# Mutating a minibinder against a DUF3846 domain-containing protein

The target is a DUF3846 domain-containing protein from Actinomycetes.

Target sequence: MKVIKLSTDGTVEQLTIDDEHKLTGLQQLVGGDVQSIALTEKVDLVMHEEAKFIRGHKANPVAGRLLRHFDIPLLPGDYIAGDTVLVGVDGPDWISVPDSTAGTIEFLGFQITQKDDA

Starting binder sequence: MSELARRIDEIFDELIREFNERARGMDIRTAYEIARPFRRFINDIAERFRGDREFWRELKRIYIKYGAYFSFKPPR

Predicted complex (target, then binder):
Amino acid sequence: MKVIKLSTDGTVEQLTIDDEHKLTGLQQLVGGDVQSIALTEKVDLVMHEEAKFIRGHKANPVAGRLLRHFDIPLLPGDYIAGDTVLVGVDGPDWISVPDSTAGTIEFLGFQITQKDDA
Amino acid sequence: MSELARRIDEIFDELIREFNERARGMDIRTAYEIARPFRRFINDIAERFRGDREFWRELKRIYIKYGAYFSFKPPR
Repeated sequence: MKVIKLSTDGTVEQLTIDDEHKLTGLQQLVGGDVQSIALTEKVDLVMHEEAKFIRGHKANPVAGRLLRHFDIPLLPGDYIAGDTVLVGVDGPDWISVPDSTAGTIEFLGFQITQKDDA
Repeated sequence: MSELARRIDEIFDELIREFNERARGMDIRTAYEIARPFRRFINDIAERFRGDREFWRELKRIYIKYGAYFSFKPPR
């Protein structure tokens, strides 16, 4: 399953996680139990479920920029924190992120690196 | 949009209005605690319709309107 990791240091990495253990793979990338929000009908952003409440957490400016691009509402004063992962969705299922997602990220001015398995 | 999805959309509009009133002026941690029962209800609906892929897509369009207000928690 192809995904895009957005790190708090501003790096953007396309990588592959095991299709047989999707949840475990996402948990490893974000560093704990996960939650998601919808960016489009086909793309979700996965993050740590309590990222803002972890001591020493950092804001995620790339994720924040994507939310602004898609006009996704946040709570007043809220922000996206911690490392996050973009995934594709097909109904309730996680799938490989659509190829167009990389194009959107590059349009916003971010450079995507390719990485072998996480 | 199906009639059921329209009714759910109306309920979510009411829940968001109520949430915004209760969370007005609160810090972010308190706002998240106020949101917790609403998020649980939303996720219960999503889980109930998990087997209906077409209806789930209608739910997704509703959920996009509310962004981070109503995050999904994946099944274990």

All structures and binding changes here are computed, and none has been checked by experiment.

## 1. K60N and R76T

This pair is disfavored by the calculation, so the starting binder remains the template. Binder K60, in helix 3, lies against target E41 and forms a salt bridge with D44, while terminal R76 only grazes target L23. The variant cannot be placed reliably, but losing the salt bridge is a plausible cost of the short, neutral asparagine.

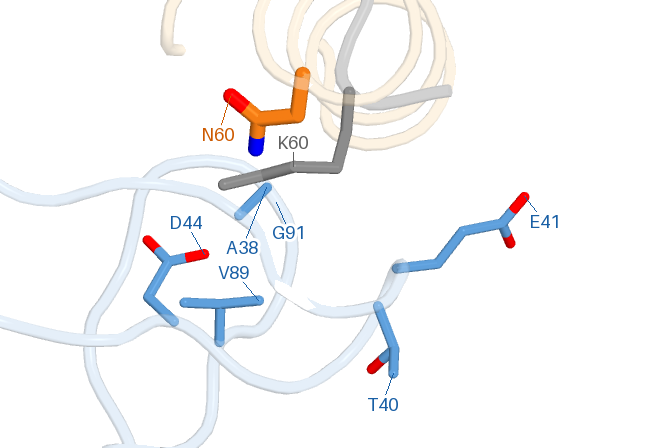
K60N, overlaid on the template's pose, near target E41 and D44, with the old side chain gray, the new one orange and target residues blue. In every panel, a dashed line is a polar contact in that particular model; the discussion ignores those that don't recur across predictions.

## 2. R53Y and K65I

Predicted binding is much weaker. In helix 3, binder R53 pairs with target D90 and D93, whereas K65 hardly reaches target P73. Tyrosine cannot replace those salt bridges, though with two mutations and no trustworthy pose, that explanation is tentative.

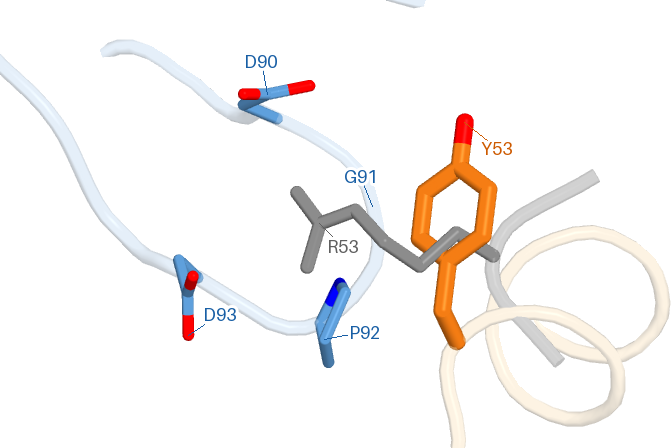
R53Y beside target D90 and D93.

## 3. I28L and K60R

The calculation favors this variant, and it becomes the template. Binder R60 keeps the D44 salt bridge, adds packing on target A38 and V89, and hydrogen-bonds to the backbone of T40, E41 and V43. Arginine's broad guanidinium group can serve several acceptors at once. In helix 2, residue 28 trades target L75 for K52 while staying against D78, and it may also contribute.

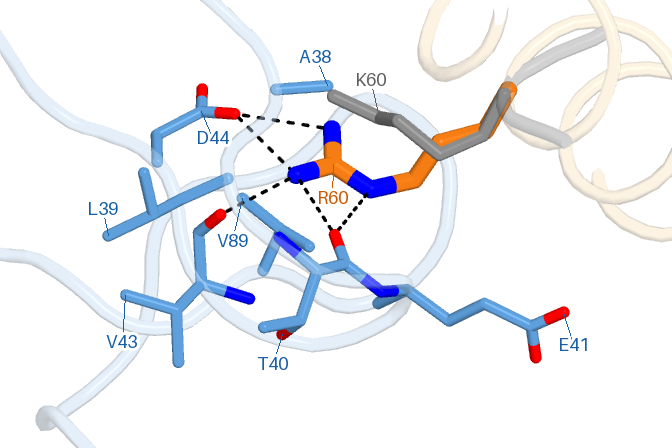
K60R among target T40, E41, V43 and D44.

## 4. F41W and F72Y

Predicted binding is essentially unchanged, and neither mutation is kept. Binder position 41 has no persistent target contact either way. Y72, in the C-terminal loop, retains the backbone pairing with target S36 and adds a hydrogen bond to D44, without evident benefit.

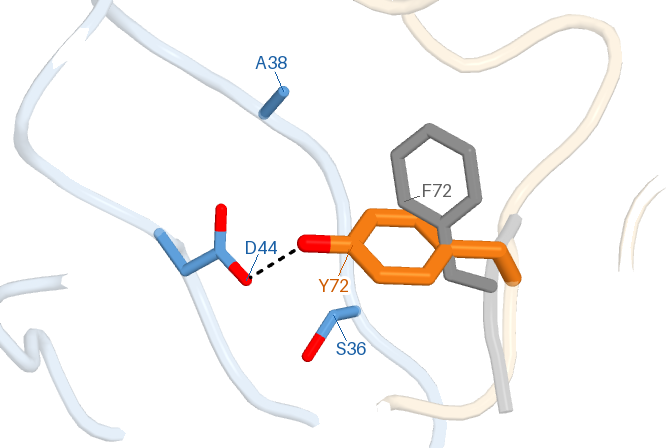
F72Y near target S36 and D44.

## 5. Y63G and S71T

This variant is expected to be a stronger binder, so both mutations carry forward. Binder T71 preserves serine's hydrogen bond to target Q35 and also packs against I37, as its extra methyl group would allow. Position 63 makes no lasting contact, but nearby R60 shifts from the T40 and E41 backbone to target G91, so an indirect effect is possible.

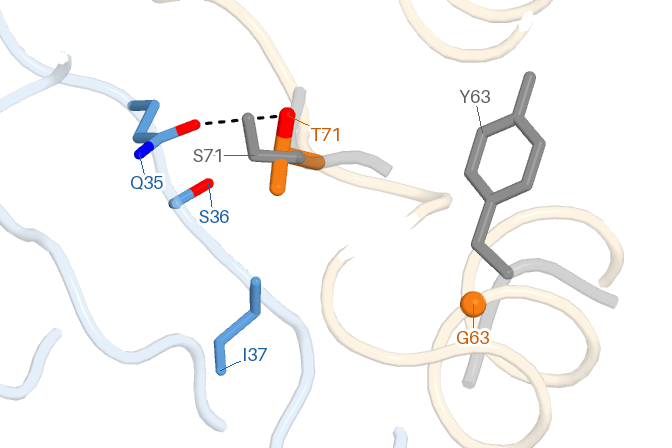
S71T and Y63G, with target Q35, S36 and I37.

## 6. F49Y, R61E and A68S

Predicted binding is stronger, and all three join the template. In the binder's loop, S68 keeps its backbone pairing with target P73 and adds hydrogen bonds to D78 and the L75 backbone, a good use for a small hydroxyl. E61 gives up the salt bridge to target E41, and position 49 stays out of contact. Elsewhere, binder R50 takes over target D93 from R53. Serine is the likeliest contributor, but it is not tested alone.

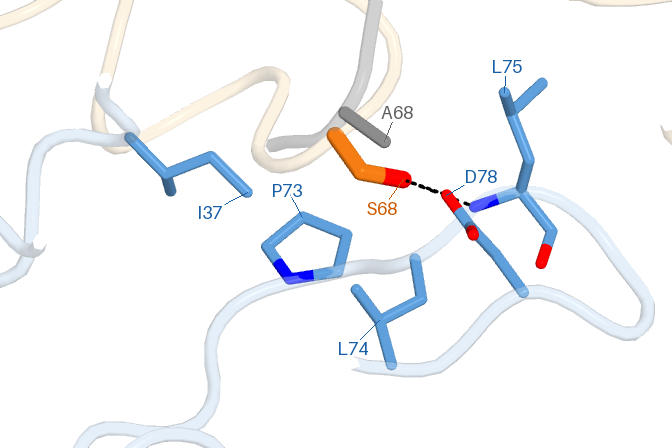
A68S beside target P73, L75 and D78.

## 7. I16A and A35L

The pair is favored by the calculation and forms the new template. Binder L35 reaches from helix 2 to target L75, which alanine does not steadily touch, probably improving hydrophobic burial there. Position 16, in helix 1, is out of contact before and after, so its share is unknown.

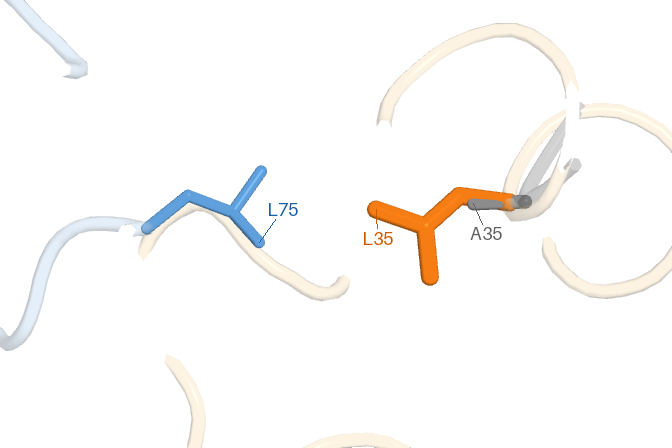
A35L next to target L75.

## 8. Y32L and W56T

Predicted binding is weaker, and the template stands. Binder Y32 hydrogen-bonds to target K52 and D78 and lays its ring against F53 and L75; leucine keeps only the F53 contact. In helix 3, W56 covers target G91 and P92, but threonine reaches only G91. Either lost aromatic could account for the drop.

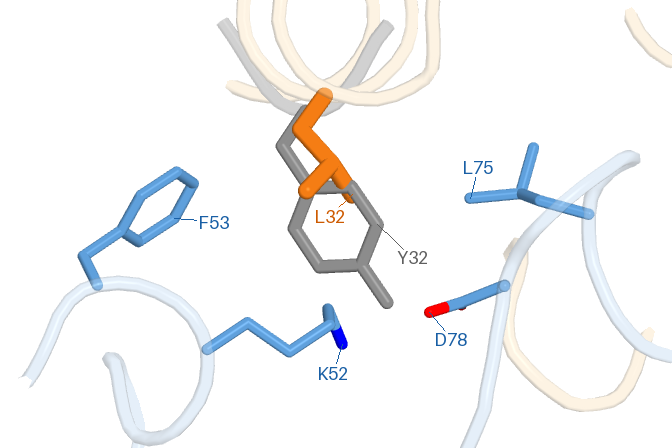
Y32L among target K52, F53, L75 and D78.

## 9. F19N, N20L and R50K

The calculation strongly disfavors these mutations. Binder F19 rests on target L75 from helix 1, and polar asparagine scarcely reaches it. L20 loses a marginal contact with target P76. In the loop after helix 2, K50 loses arginine's salt bridge to target D93 and most of its contact with P92. Two separate patches thus appear to suffer.

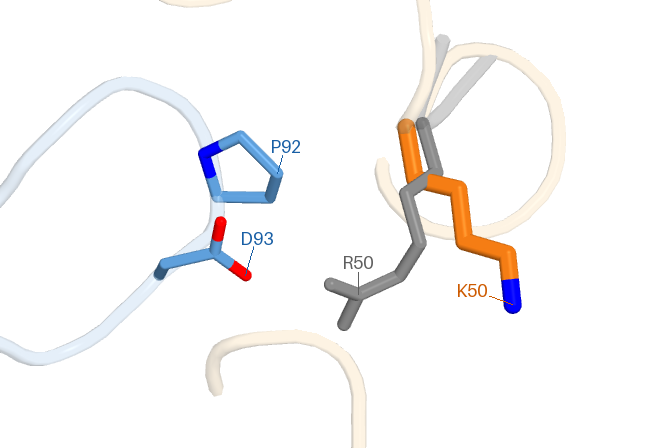
R50K near target P92 and D93.

## 10. L28F, R50E and K73A

A weaker binder is expected here. Binder E50 puts a negative charge near target D93, and A73 loses both the E49 salt bridge and the Q35 hydrogen bond. Bulkier F28 exchanges target F53 and L75 for K52 and Y79, while neighboring binder Y32 loses its hydrogen bonds. Each mutation has a plausible cost.

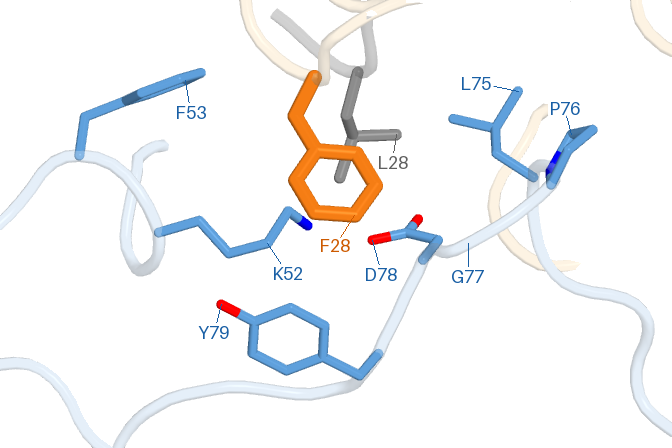
L28F with target K52, F53, L75 and Y79.

## 11. Y69L and F72M

Predicted binding falls sharply. Binder L69 still touches target L75, and M72 still pairs with the S36 backbone, so their own contacts explain little. Binder L35 does lose L75, and K73 loses target Q35, hinting that the two rings help position their surroundings.

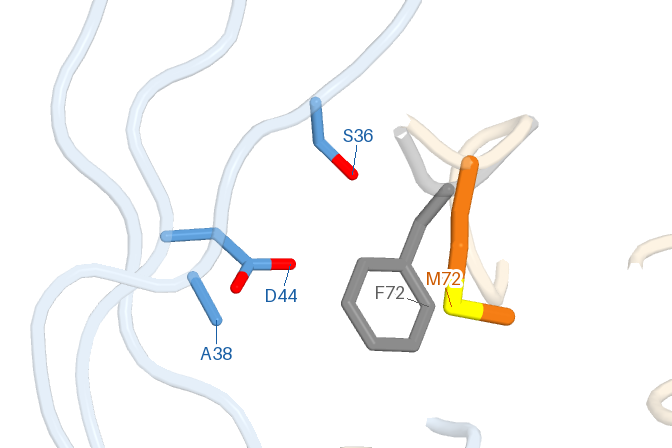
F72M near target S36, A38 and D44.

## 12. Y69L and K73R

This variant is also expected to be a much weaker binder. R73 retains the salt bridge with target E49 but not the hydrogen bond to Q35. L69 stays on target L75, yet binder Y32 and L35 both lose it. Y69L appears in both this variant and the previous one, suggesting that tyrosine organizes the packing around L75, although neither isolates it.

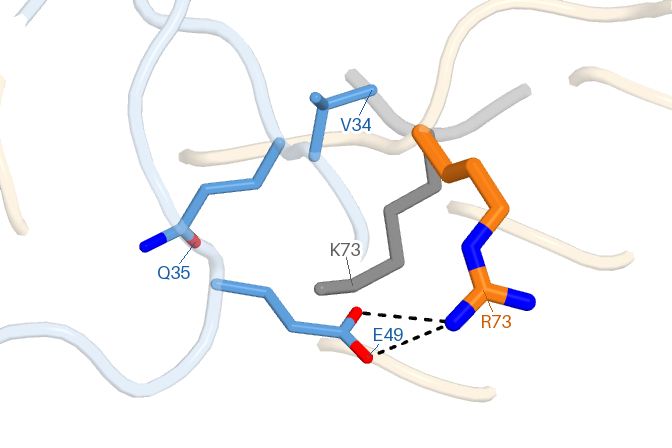
K73R near target Q35 and E49.

## 13. R60L and S68R

The pair is heavily disfavored by the calculation. No dependable pose emerges, so any reason is inferred from the template. Leucine cannot reproduce binder R60's bonds to target D44 and G91, and arginine may be too large for the space S68 occupies beside target L74 and D78.

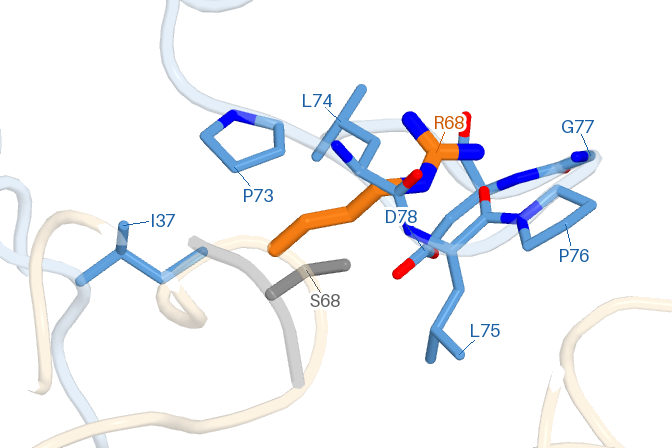
S68R, overlaid on the template's pose, near target L74, L75 and D78.

## 14. S68F and T71Q

Predicted binding is far weaker. Binder F68 gains packing against target I37, M47 and I80 but loses serine's hydrogen bonds to L75 and D78. Q71 still touches target Q35, without the hydrogen bond. Added hydrophobic contact apparently fails to compensate for the lost small hydroxyl side chains.

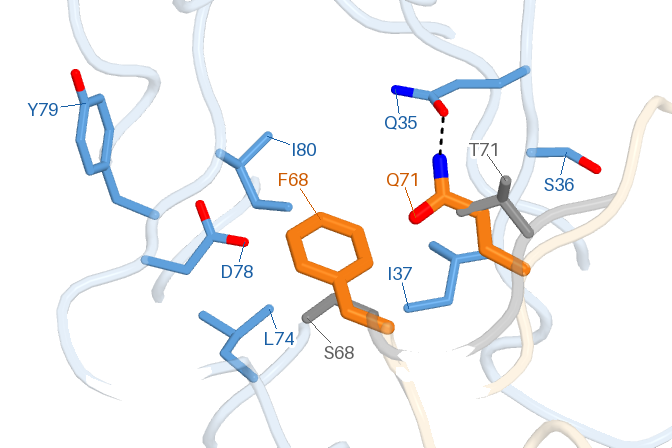
S68F and T71Q with target Q35, I37, D78 and I80.

## 15. W56P and I64H

The calculation disfavors this variant by a wide margin. Binder P56 only brushes target G91 and P92, and proline may also distort helix 3. H64 stays on target A38 but trades T40 and E41 for L39 and I72, adding a hydrogen bond to the L39 backbone. That bond evidently does not offset the other changes.

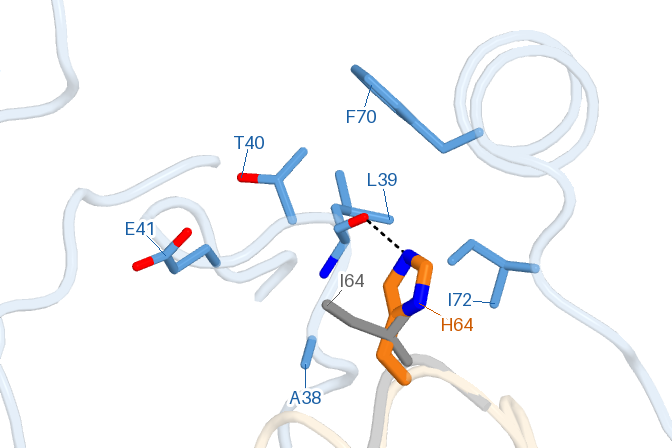
I64H among target A38, L39, T40 and E41.

## 16. L35M and R50K

This one is expected to be a weaker binder, so it is not kept. Binder M35 maintains contact with target L75. K50 touches target P92 but again misses D93, suggesting that positive charge alone does not replace arginine's reach and geometry. Methionine may share the cost.

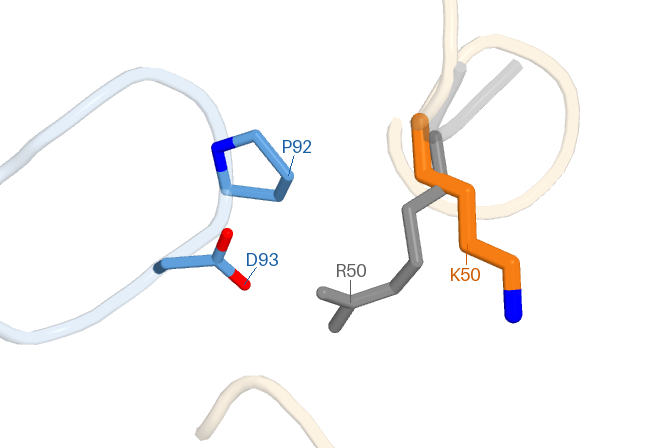
R50K beside target P92 and D93.

## What the predictions favor

The best design is variant 7, carrying I16A, I28L, A35L, F49Y, K60R, R61E, Y63G, A68S and S71T. Its predicted binding is much stronger than that of the starting binder.

Final binder sequence: MSELARRIDEIFDELAREFNERARGMDLRTAYEILRPFRRFINDIAERYRGDREFWRELREIGIKYGSYFTFKPPR

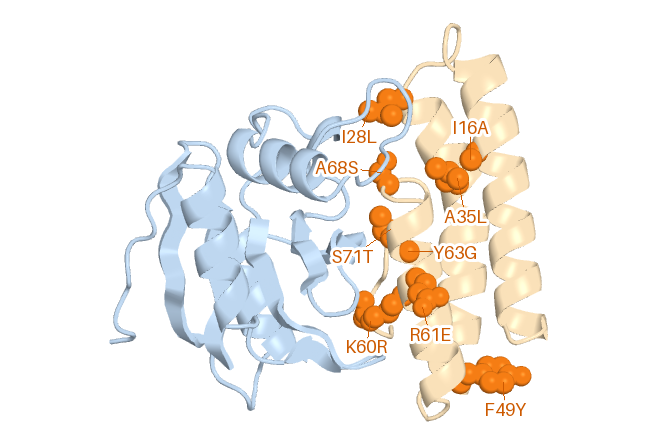
The final complex, with the target pale blue, the binder pale orange and the mutated side chains as orange spheres.

Because mutations arrive in groups, these preferences are inferences. The predictions favor surrounding target L75 with hydrophobic and aromatic side chains: binder F19, L28, Y32, L35 and Y69, with Y32 also hydrogen-bonding to target K52 and D78. Target G91 and P92 appear to suit the broad ring of binder W56, and target A38 the aliphatic I64.

For the target's acidic residues, the calculation prefers binder R60 at D44, R50 at D93 and K73 at E49. In the binder's C-terminal loop, it favors small hydroxyl residues at 68 and 71, facing target D78 and Q35, with phenylalanine or tyrosine at 72, whose backbone pairs with target S36.

The changes to avoid, according to the predictions, are bulk at binder positions 68 and 71, replacing the arginines at 50 and 60, and losing the aromatic rings at 19, 32, 56 and 69.